How does a binder grip a helical surface where nonpolar side chains lie among charged and polar ones? It has to cover the greasy parts without stranding polar groups away from water or a partner. That is the problem posed by our target, a BRO1 domain-containing protein from flowering plants (Mesangiospermae), and our binder is a nanobody.

Target sequence: MAIDSTKATLVVKCRLACEMVKCWQQAQDNIMNLPLDNGWGEKHCLFVKWKYVEAKAATYYYHGLILDEGNTEKSHGMVVVALQAANEYFKESKKLCEAFNVASPLSRLSFSFPLTHFYVVICSQKTRF

Starting nanobody: QWQLVESGGGLVQAGGSLRLSCTASGFTISDAPTGWYRQTAGNEREWVALIVGRSGLYYADSVKGRFTISRDNAKNTVYLQMNSLKPEDTAVYYCTAYGFDDDYYTFGAYWGQGTPVTVSS

Co-folded model of the target and the binder:
Amino acid sequence: MAIDSTKATLVVKCRLACEMVKCWQQAQDNIMNLPLDNGWGEKHCLFVKWKYVEAKAATYYYHGLILDEGNTEKSHGMVVVALQAANEYFKESKKLCEAFNVASPLSRLSFSFPLTHFYVVICSQKTRF
Amino acid sequence: QWQLVESGGGLVQAGGSLRLSCTASGFTISDAPTGWYRQTAGNEREWVALIVGRSGLYYADSVKGRFTISRDNAKNTVYLQMNSLKPEDTAVYYCTAYGFDDDYYTFGAYWGQGTPVTVSS
Repeated sequence: MAIDSTKATLVVKCRLACEMVKCWQQAQDNIMNLPLDNGWGEKHCLFVKWKYVEAKAATYYYHGLILDEGNTEKSHGMVVVALQAANEYFKESKKLCEAFNVASPLSRLSFSFPLTHFYVVICSQKTRF
Repeated sequence: QWQLVESGGGLVQAGGSLRLSCTASGFTISDAPTGWYRQTAGNEREWVALIVGRSGLYYADSVKGRFTISRDNAKNTVYLQMNSLKPEDTAVYYCTAYGFDDDYYTFGAYWGQGTPVTVSS
């Protein structure tokens, strides 16, 4: 019996995204407990928040894709919920990325791979918006 | 472990209003997508409303304009305000939250026990 390599890859990606959420949540909590005058300015707070939200978007995106690969009527509603959540975190992440770039004259970072894929998947499920 | 407890269901006349509450324990409610489903006898659960992140509010077409979802982070509680109720809104209403449980490395939806709502004509 062969294991579907696409689904196995999505499960690994989802688990890695979940671990990143935990790491960035801890970083965010630690910043709230530190004096912000020691190089932990607004830009660093925005960066950590941006990455936390980006990781959350990824968890719901990959989980939505895993559920969609399952192809069951019982999972259809949960696919929509997962992708709606991914879309909202994607929008919030984009706003944070833009705020981060404005807060620093030294760096401009563009949105990357997971956000582009959100548009493709969300458009295919958009019958519920 | 994640737990959700609904309250506020009951009997109400058509055209009336009711507010459902869902209090979370084991997680911070603003950290996960949360919302409401409802189920009538013999049917699958129907999505009603979802609140995500800071300002993402979503509603099923059948309740849009009549129902409002909101959240009180200090009380770790999500609400469903149901106005202009109709007999077809009669159902068991379930609170749900969607996320990752560190204890079991499981990812999925978590459900309350449900709160029945009856709208009489």

Every structure here is predicted, and every change in binding is computed from those structures rather than measured. Numbering runs sequentially along each chain, without an antibody scheme. Each design makes one mutation in the parent, the best design so far.

Problem: Would Phe100 to Glu, in CDR3, leave the nanobody binding any differently from its parent?

Solution: Yes, it is predicted to bind more strongly. Phe100 rests against the target's Cys18, whereas glutamate forms salt bridges with the target's Arg15 and Lys22. The binder's Tyr37 also gains contact with target Met78. An acid probably suits this basic neighborhood better than a nonpolar ring, and Glu100 is carried forward.

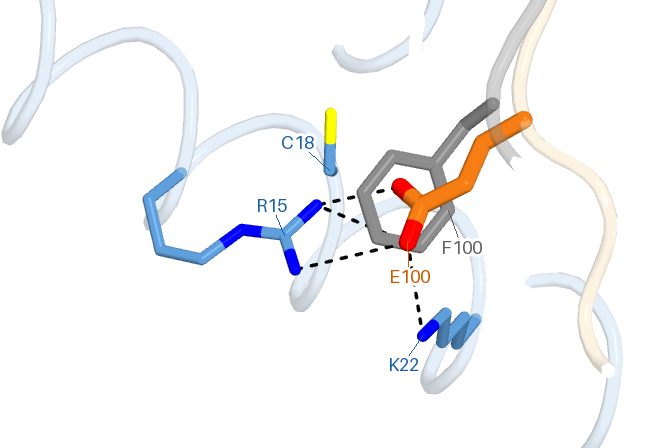
Phe100 to Glu, with the old side chain in gray, the new one in orange, and target Arg15, Cys18 and Lys22 in blue. In every panel, a dashed line is a polar contact in that particular model; the text follows the consensus of the predictions, so the two can differ.

Problem: Does Tyr105 to Glu, also in CDR3, sacrifice binding strength?

Solution: No, predicted strength improves. The tyrosine only grazes target Arg15, Glu19 and Lys22, and the glutamate has no lasting partner. Elsewhere, binder Arg54 approaches the like-charged target Lys49. These contacts do not explain the gain, though longer-range attraction to the basic residues may contribute. Glu105 joins the parent.

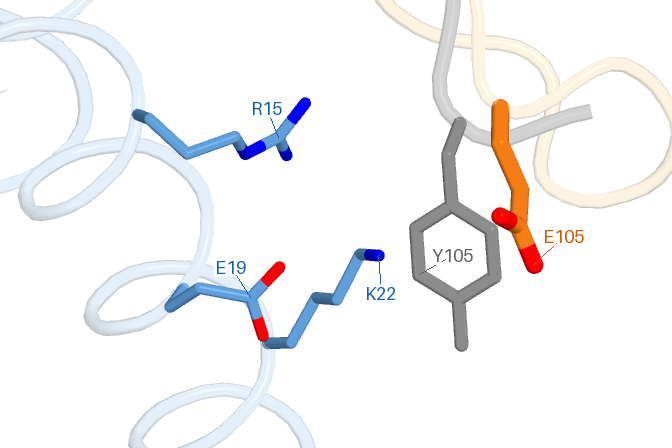
Tyr105 to Glu, shown with target Arg15, Glu19 and Lys22.

Problem: What is the impact of Tyr58 to Val, in CDR2, on binding strength?

Solution: Computed strength is essentially unaffected. Valine still touches target Glu88 but gives up tyrosine's hydrogen bond to it and the contact with Gln84. Binder Tyr104 meanwhile meets target Val11 and Arg15. The lost interactions seem either minor or offset, and the parent keeps Tyr58.

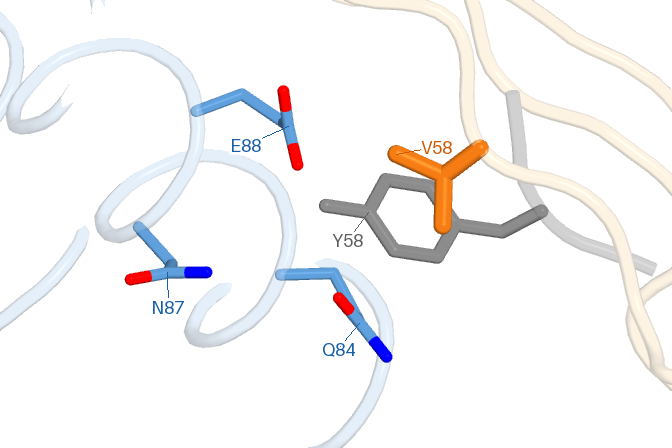
Tyr58 to Val, shown with target Gln84, Asn87 and Glu88.

Problem: Can you tell me if Tyr98 to Phe, in CDR3, compromises binding?

Solution: Yes, predicted binding is severely compromised. Tyr98 nestles among target Tyr60, His63, Met78, Val81 and Ala82, and hydrogen-bonds to His63. Phenylalanine retains a backbone hydrogen bond with Tyr60 but loses the bond to His63 and the packing against His63 and Ala82. Binder Phe107 also leaves target Thr59, and gains elsewhere, including a salt bridge from Glu100 to target Lys56, fail to compensate. The hydroxyl appears important, so Tyr98 stays.

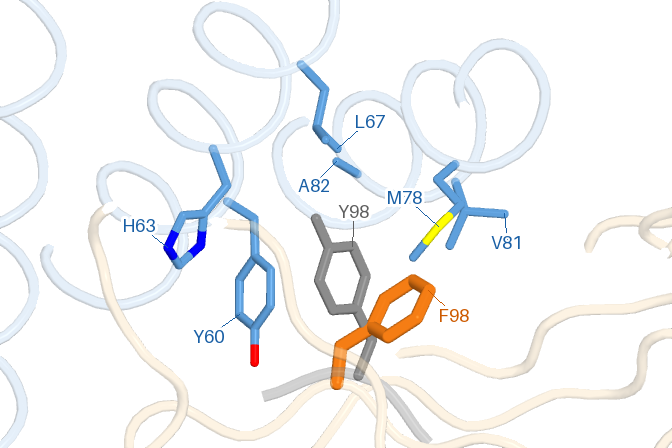
Tyr98 to Phe, among target Tyr60, His63, Met78, Val81 and Ala82.

Problem: What is your call on Pro33 to Tyr, in CDR1: keep, cut, or indifferent?

Solution: Cut; modelled binding worsens greatly. Proline fits against target Tyr60, Ala85 and Tyr89. With tyrosine the nanobody shifts, and the ring lands on target Met78. Binder Asp31 loses its backbone hydrogen bond to target Lys56, and binder Tyr37 and Val52 lose contacts, although Arg54 gains a salt bridge to target Glu92. The ring is probably too large for proline's place.

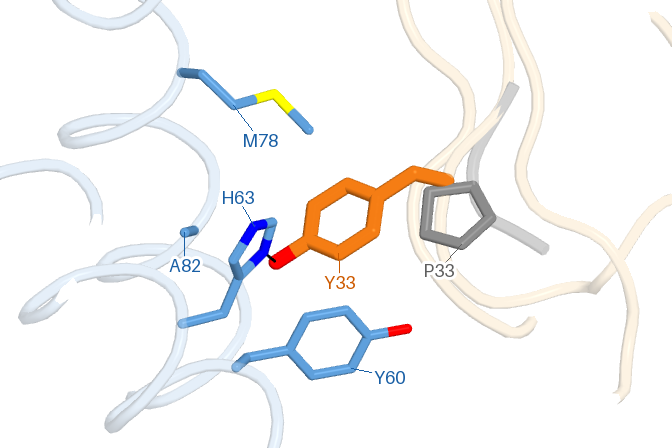
Pro33 to Tyr, with the old binder laid onto the new pose beside target Tyr60, His63, Met78 and Ala82.

Problem: Would Gly99 to Ile, in CDR3, make the nanobody bind any differently?

Solution: Yes, it is expected to bind more weakly. Both residues merely brush target Tyr60, and binder Asp102 even gains a salt bridge to target Lys22, so the contacts leave the loss unexplained. Perhaps the loop needs a backbone shape that glycine adopts more easily. Gly99 remains.

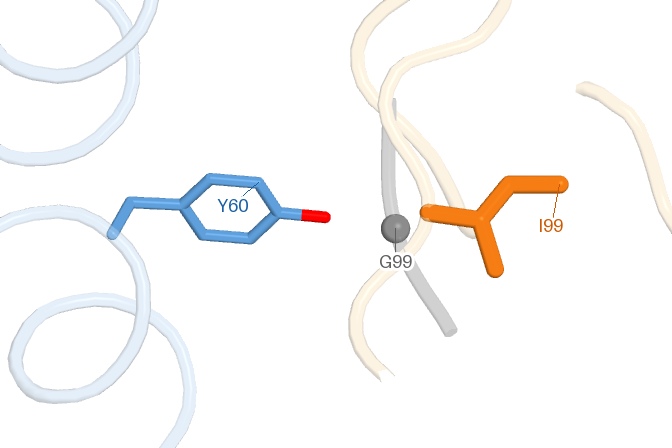
Gly99 to Ile, shown with target Tyr60.

Problem: Does Tyr98 to Lys sacrifice binding strength?

Solution: Yes, a great deal of predicted strength is sacrificed. This design cannot be placed reliably on the target, so we have no new contacts to read. Lysine presumably cannot replace the ring's packing or its hydrogen bond to target His63, and burying a charge there would be costly. The parent stands.

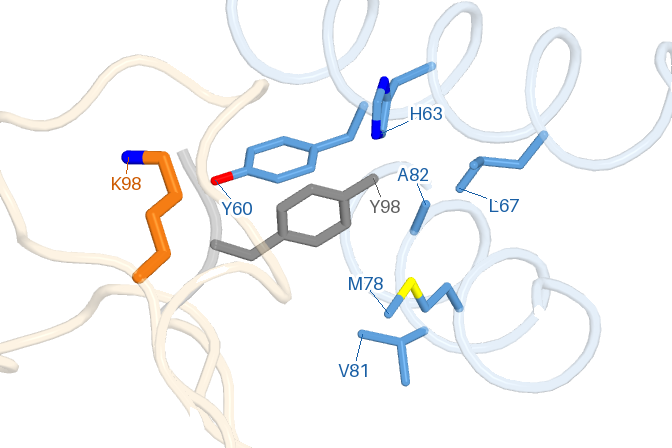
Tyr98 to Lys, shown with target Tyr60, His63, Met78, Val81 and Ala82.

Problem: How does Phe107 to Tyr, in CDR3, affect binding strength?

Solution: Computed strength decreases sharply. Phenylalanine lies against target Cys18, Thr59, Tyr60 and His63; tyrosine trades the first two for Leu67. Binder Tyr98 also loses its hydrogen bond and packing with His63. The added hydroxyl seems to displace the ring and disturb its neighbor, so Phe107 is retained.

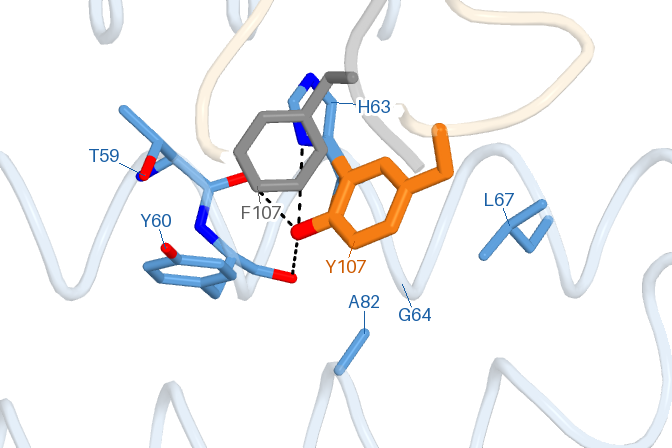
Phe107 to Tyr, with the old binder laid onto the new pose beside target Thr59, Tyr60, His63 and Leu67.

Problem: Can you say whether Ala109 to Phe, in CDR3, compromises binding?

Solution: It doesn't; it is predicted to strengthen it. Alanine reaches only target Met78, while phenylalanine spans Met78 and Val81. Binder Tyr98 gives up its own contact with Met78, but fuller coverage of this nonpolar patch probably outweighs that. Phe109 enters the parent.

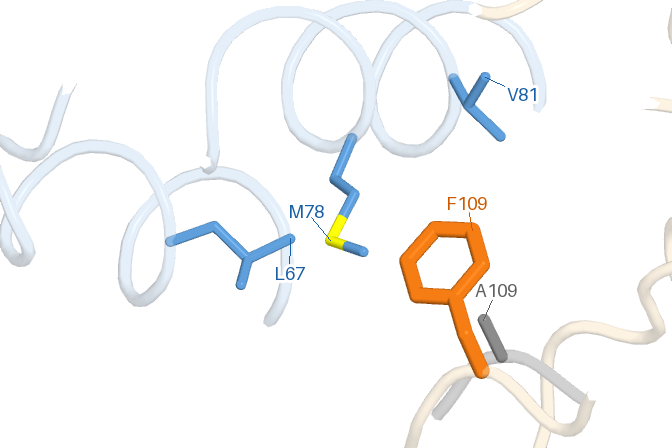
Ala109 to Phe, shown with target Leu67, Met78 and Val81.

Problem: Keep, cut, or indifferent: where does Pro33 to Val fall?

Solution: Cut; predicted binding worsens. Valine holds on to target Tyr60 but misses Ala85 and Tyr89, and the binder's framework residues Tyr37 and Trp47 lose contact with target Val81 and Gln84, respectively. Valine is close to proline in size, which suggests that proline's shape or rigidity matters as well as its compactness.

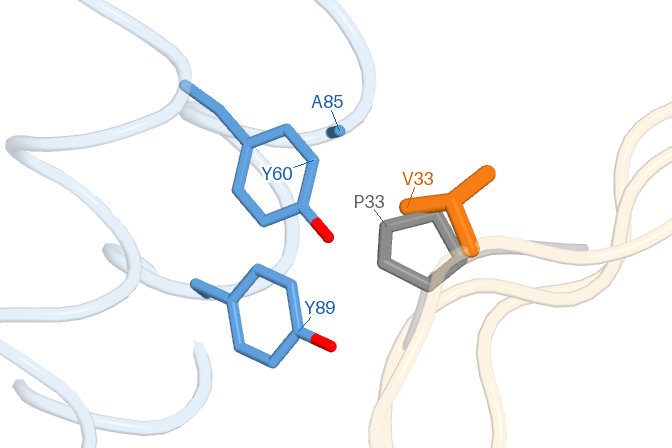
Pro33 to Val, shown with target Tyr60, Ala85 and Tyr89.

Problem: Would Arg54 to Ser, in CDR2, leave binding any different from the parent's?

Solution: No, modelled binding is essentially no different. Arginine hardly meets target Glu92, while serine makes side-chain and backbone hydrogen bonds with it. Such bonds may do little more than replace bonds to water. The parent keeps Arg54.

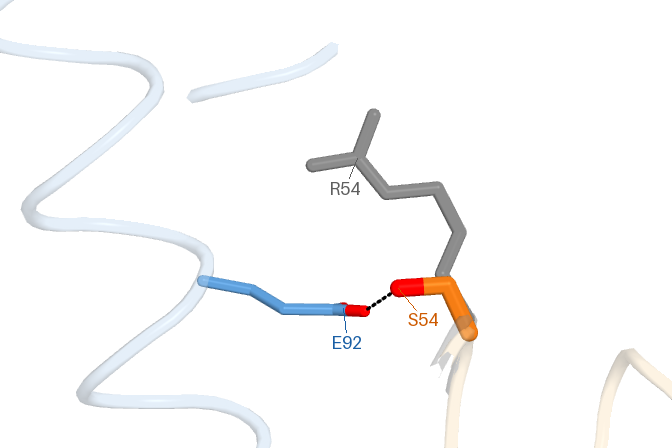
Arg54 to Ser, shown with target Glu92.

Problem: Does Tyr58 to His sacrifice binding strength?

Solution: No, predicted strength is preserved. Histidine reproduces tyrosine's packing against target Gln84 and Glu88 and its hydrogen bond to Glu88, though binder Tyr37 slips off target Val81. With valine also tolerated, this position looks permissive. The parent is unchanged.

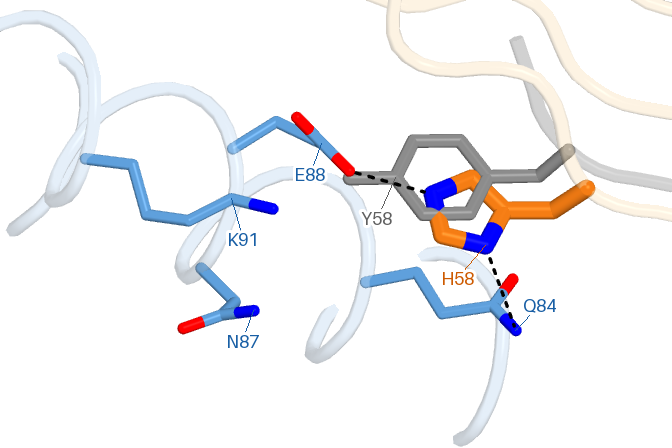
Tyr58 to His, shown with target Gln84, Asn87, Glu88 and Lys91.

Problem: What impact does Gly56 to Ala, in CDR2, have on binding strength?

Solution: Computed strength stays about the same. The added methyl turns a glancing approach to target Glu88 into a packing contact, but so small a group against a charged residue probably buys little. Gly56 stays.

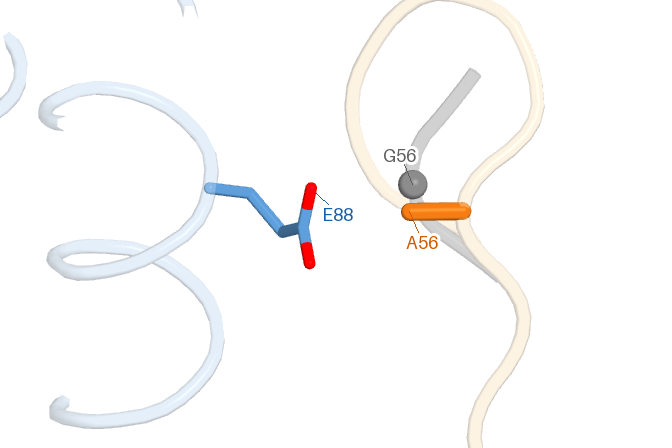
Gly56 to Ala, shown with target Glu88.

Problem: With Phe109 now in the parent, can you tell me if Tyr98 to Phe compromises binding?

Solution: Yes, predicted binding again suffers heavily. This time the ring keeps its packing against target Tyr60, His63 and Ala82, along with the backbone hydrogen bond, but leaves Val81. In both parents the mutation removes the hydrogen bond to His63, making that bond the likeliest reason tyrosine is preferred. Tyr98 is retained.

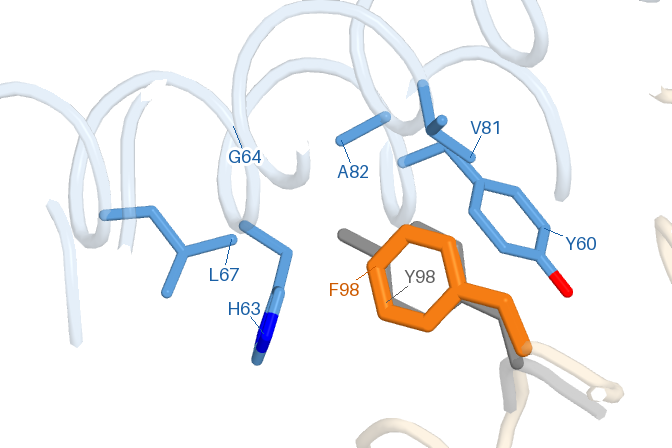
Tyr98 to Phe, shown with target Tyr60, His63, Val81 and Ala82.

Problem: What is your call on Asp31 to Gln, in CDR1: keep, cut, or indifferent?

Solution: Indifferent; modelled binding is flat. Both residues make a backbone hydrogen bond to target Lys56, which apparently does not depend on which of these side chains is present. Asp31 remains.

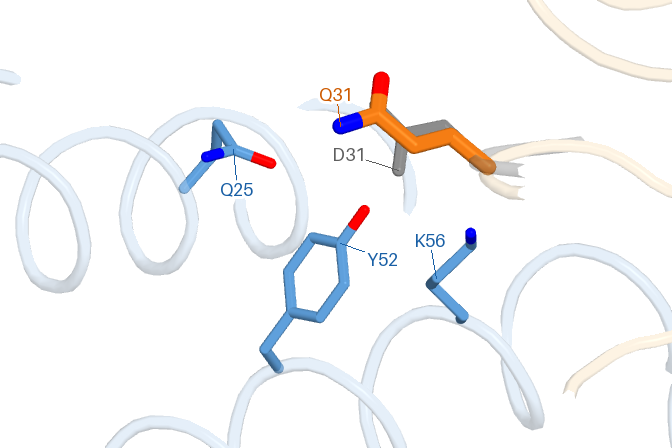
Asp31 to Gln, shown with target Gln25, Tyr52 and Lys56.

The best design overall combines Phe100 to Glu, Tyr105 to Glu and Ala109 to Phe. It is predicted to bind far more strongly than the starting nanobody, and its interface is modelled with confidence.

Final sequence: QWQLVESGGGLVQAGGSLRLSCTASGFTISDAPTGWYRQTAGNEREWVALIVGRSGLYYADSVKGRFTISRDNAKNTVYLQMNSLKPEDTAVYYCTAYGEDDDYETFGFYWGQGTPVTVSS

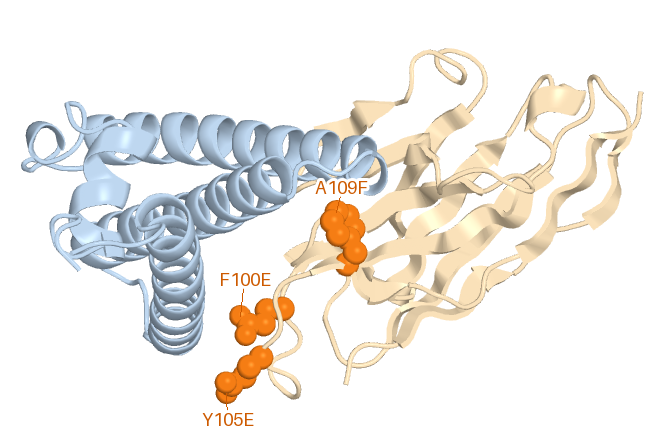
The whole final complex, with the target in pale blue, the binder in pale orange, and the side chains that differ from the start as orange spheres.

So what does this target want from a binder? The predictions favor an aromatic core in CDR3: tyrosine at 98 to hydrogen-bond with target His63, phenylalanine at 107 against target Cys18, Thr59, Tyr60 and His63, and phenylalanine at 109 over target Met78 and Val81, a patch that framework Tyr37, Trp47 and Trp111 help cover. They also favor proline at 33, glycine at 99, glutamate at 100 facing target Arg15, and glutamate at 105, though it lacks a steady partner.

Binder positions 31, 54, 56 and 58 accept the mutations tried with little predicted change. What the predictions disfavor is replacing Pro33 with tyrosine or valine, adding bulk at 99, putting lysine at 98, removing the hydroxyl from Tyr98, or adding one to Phe107.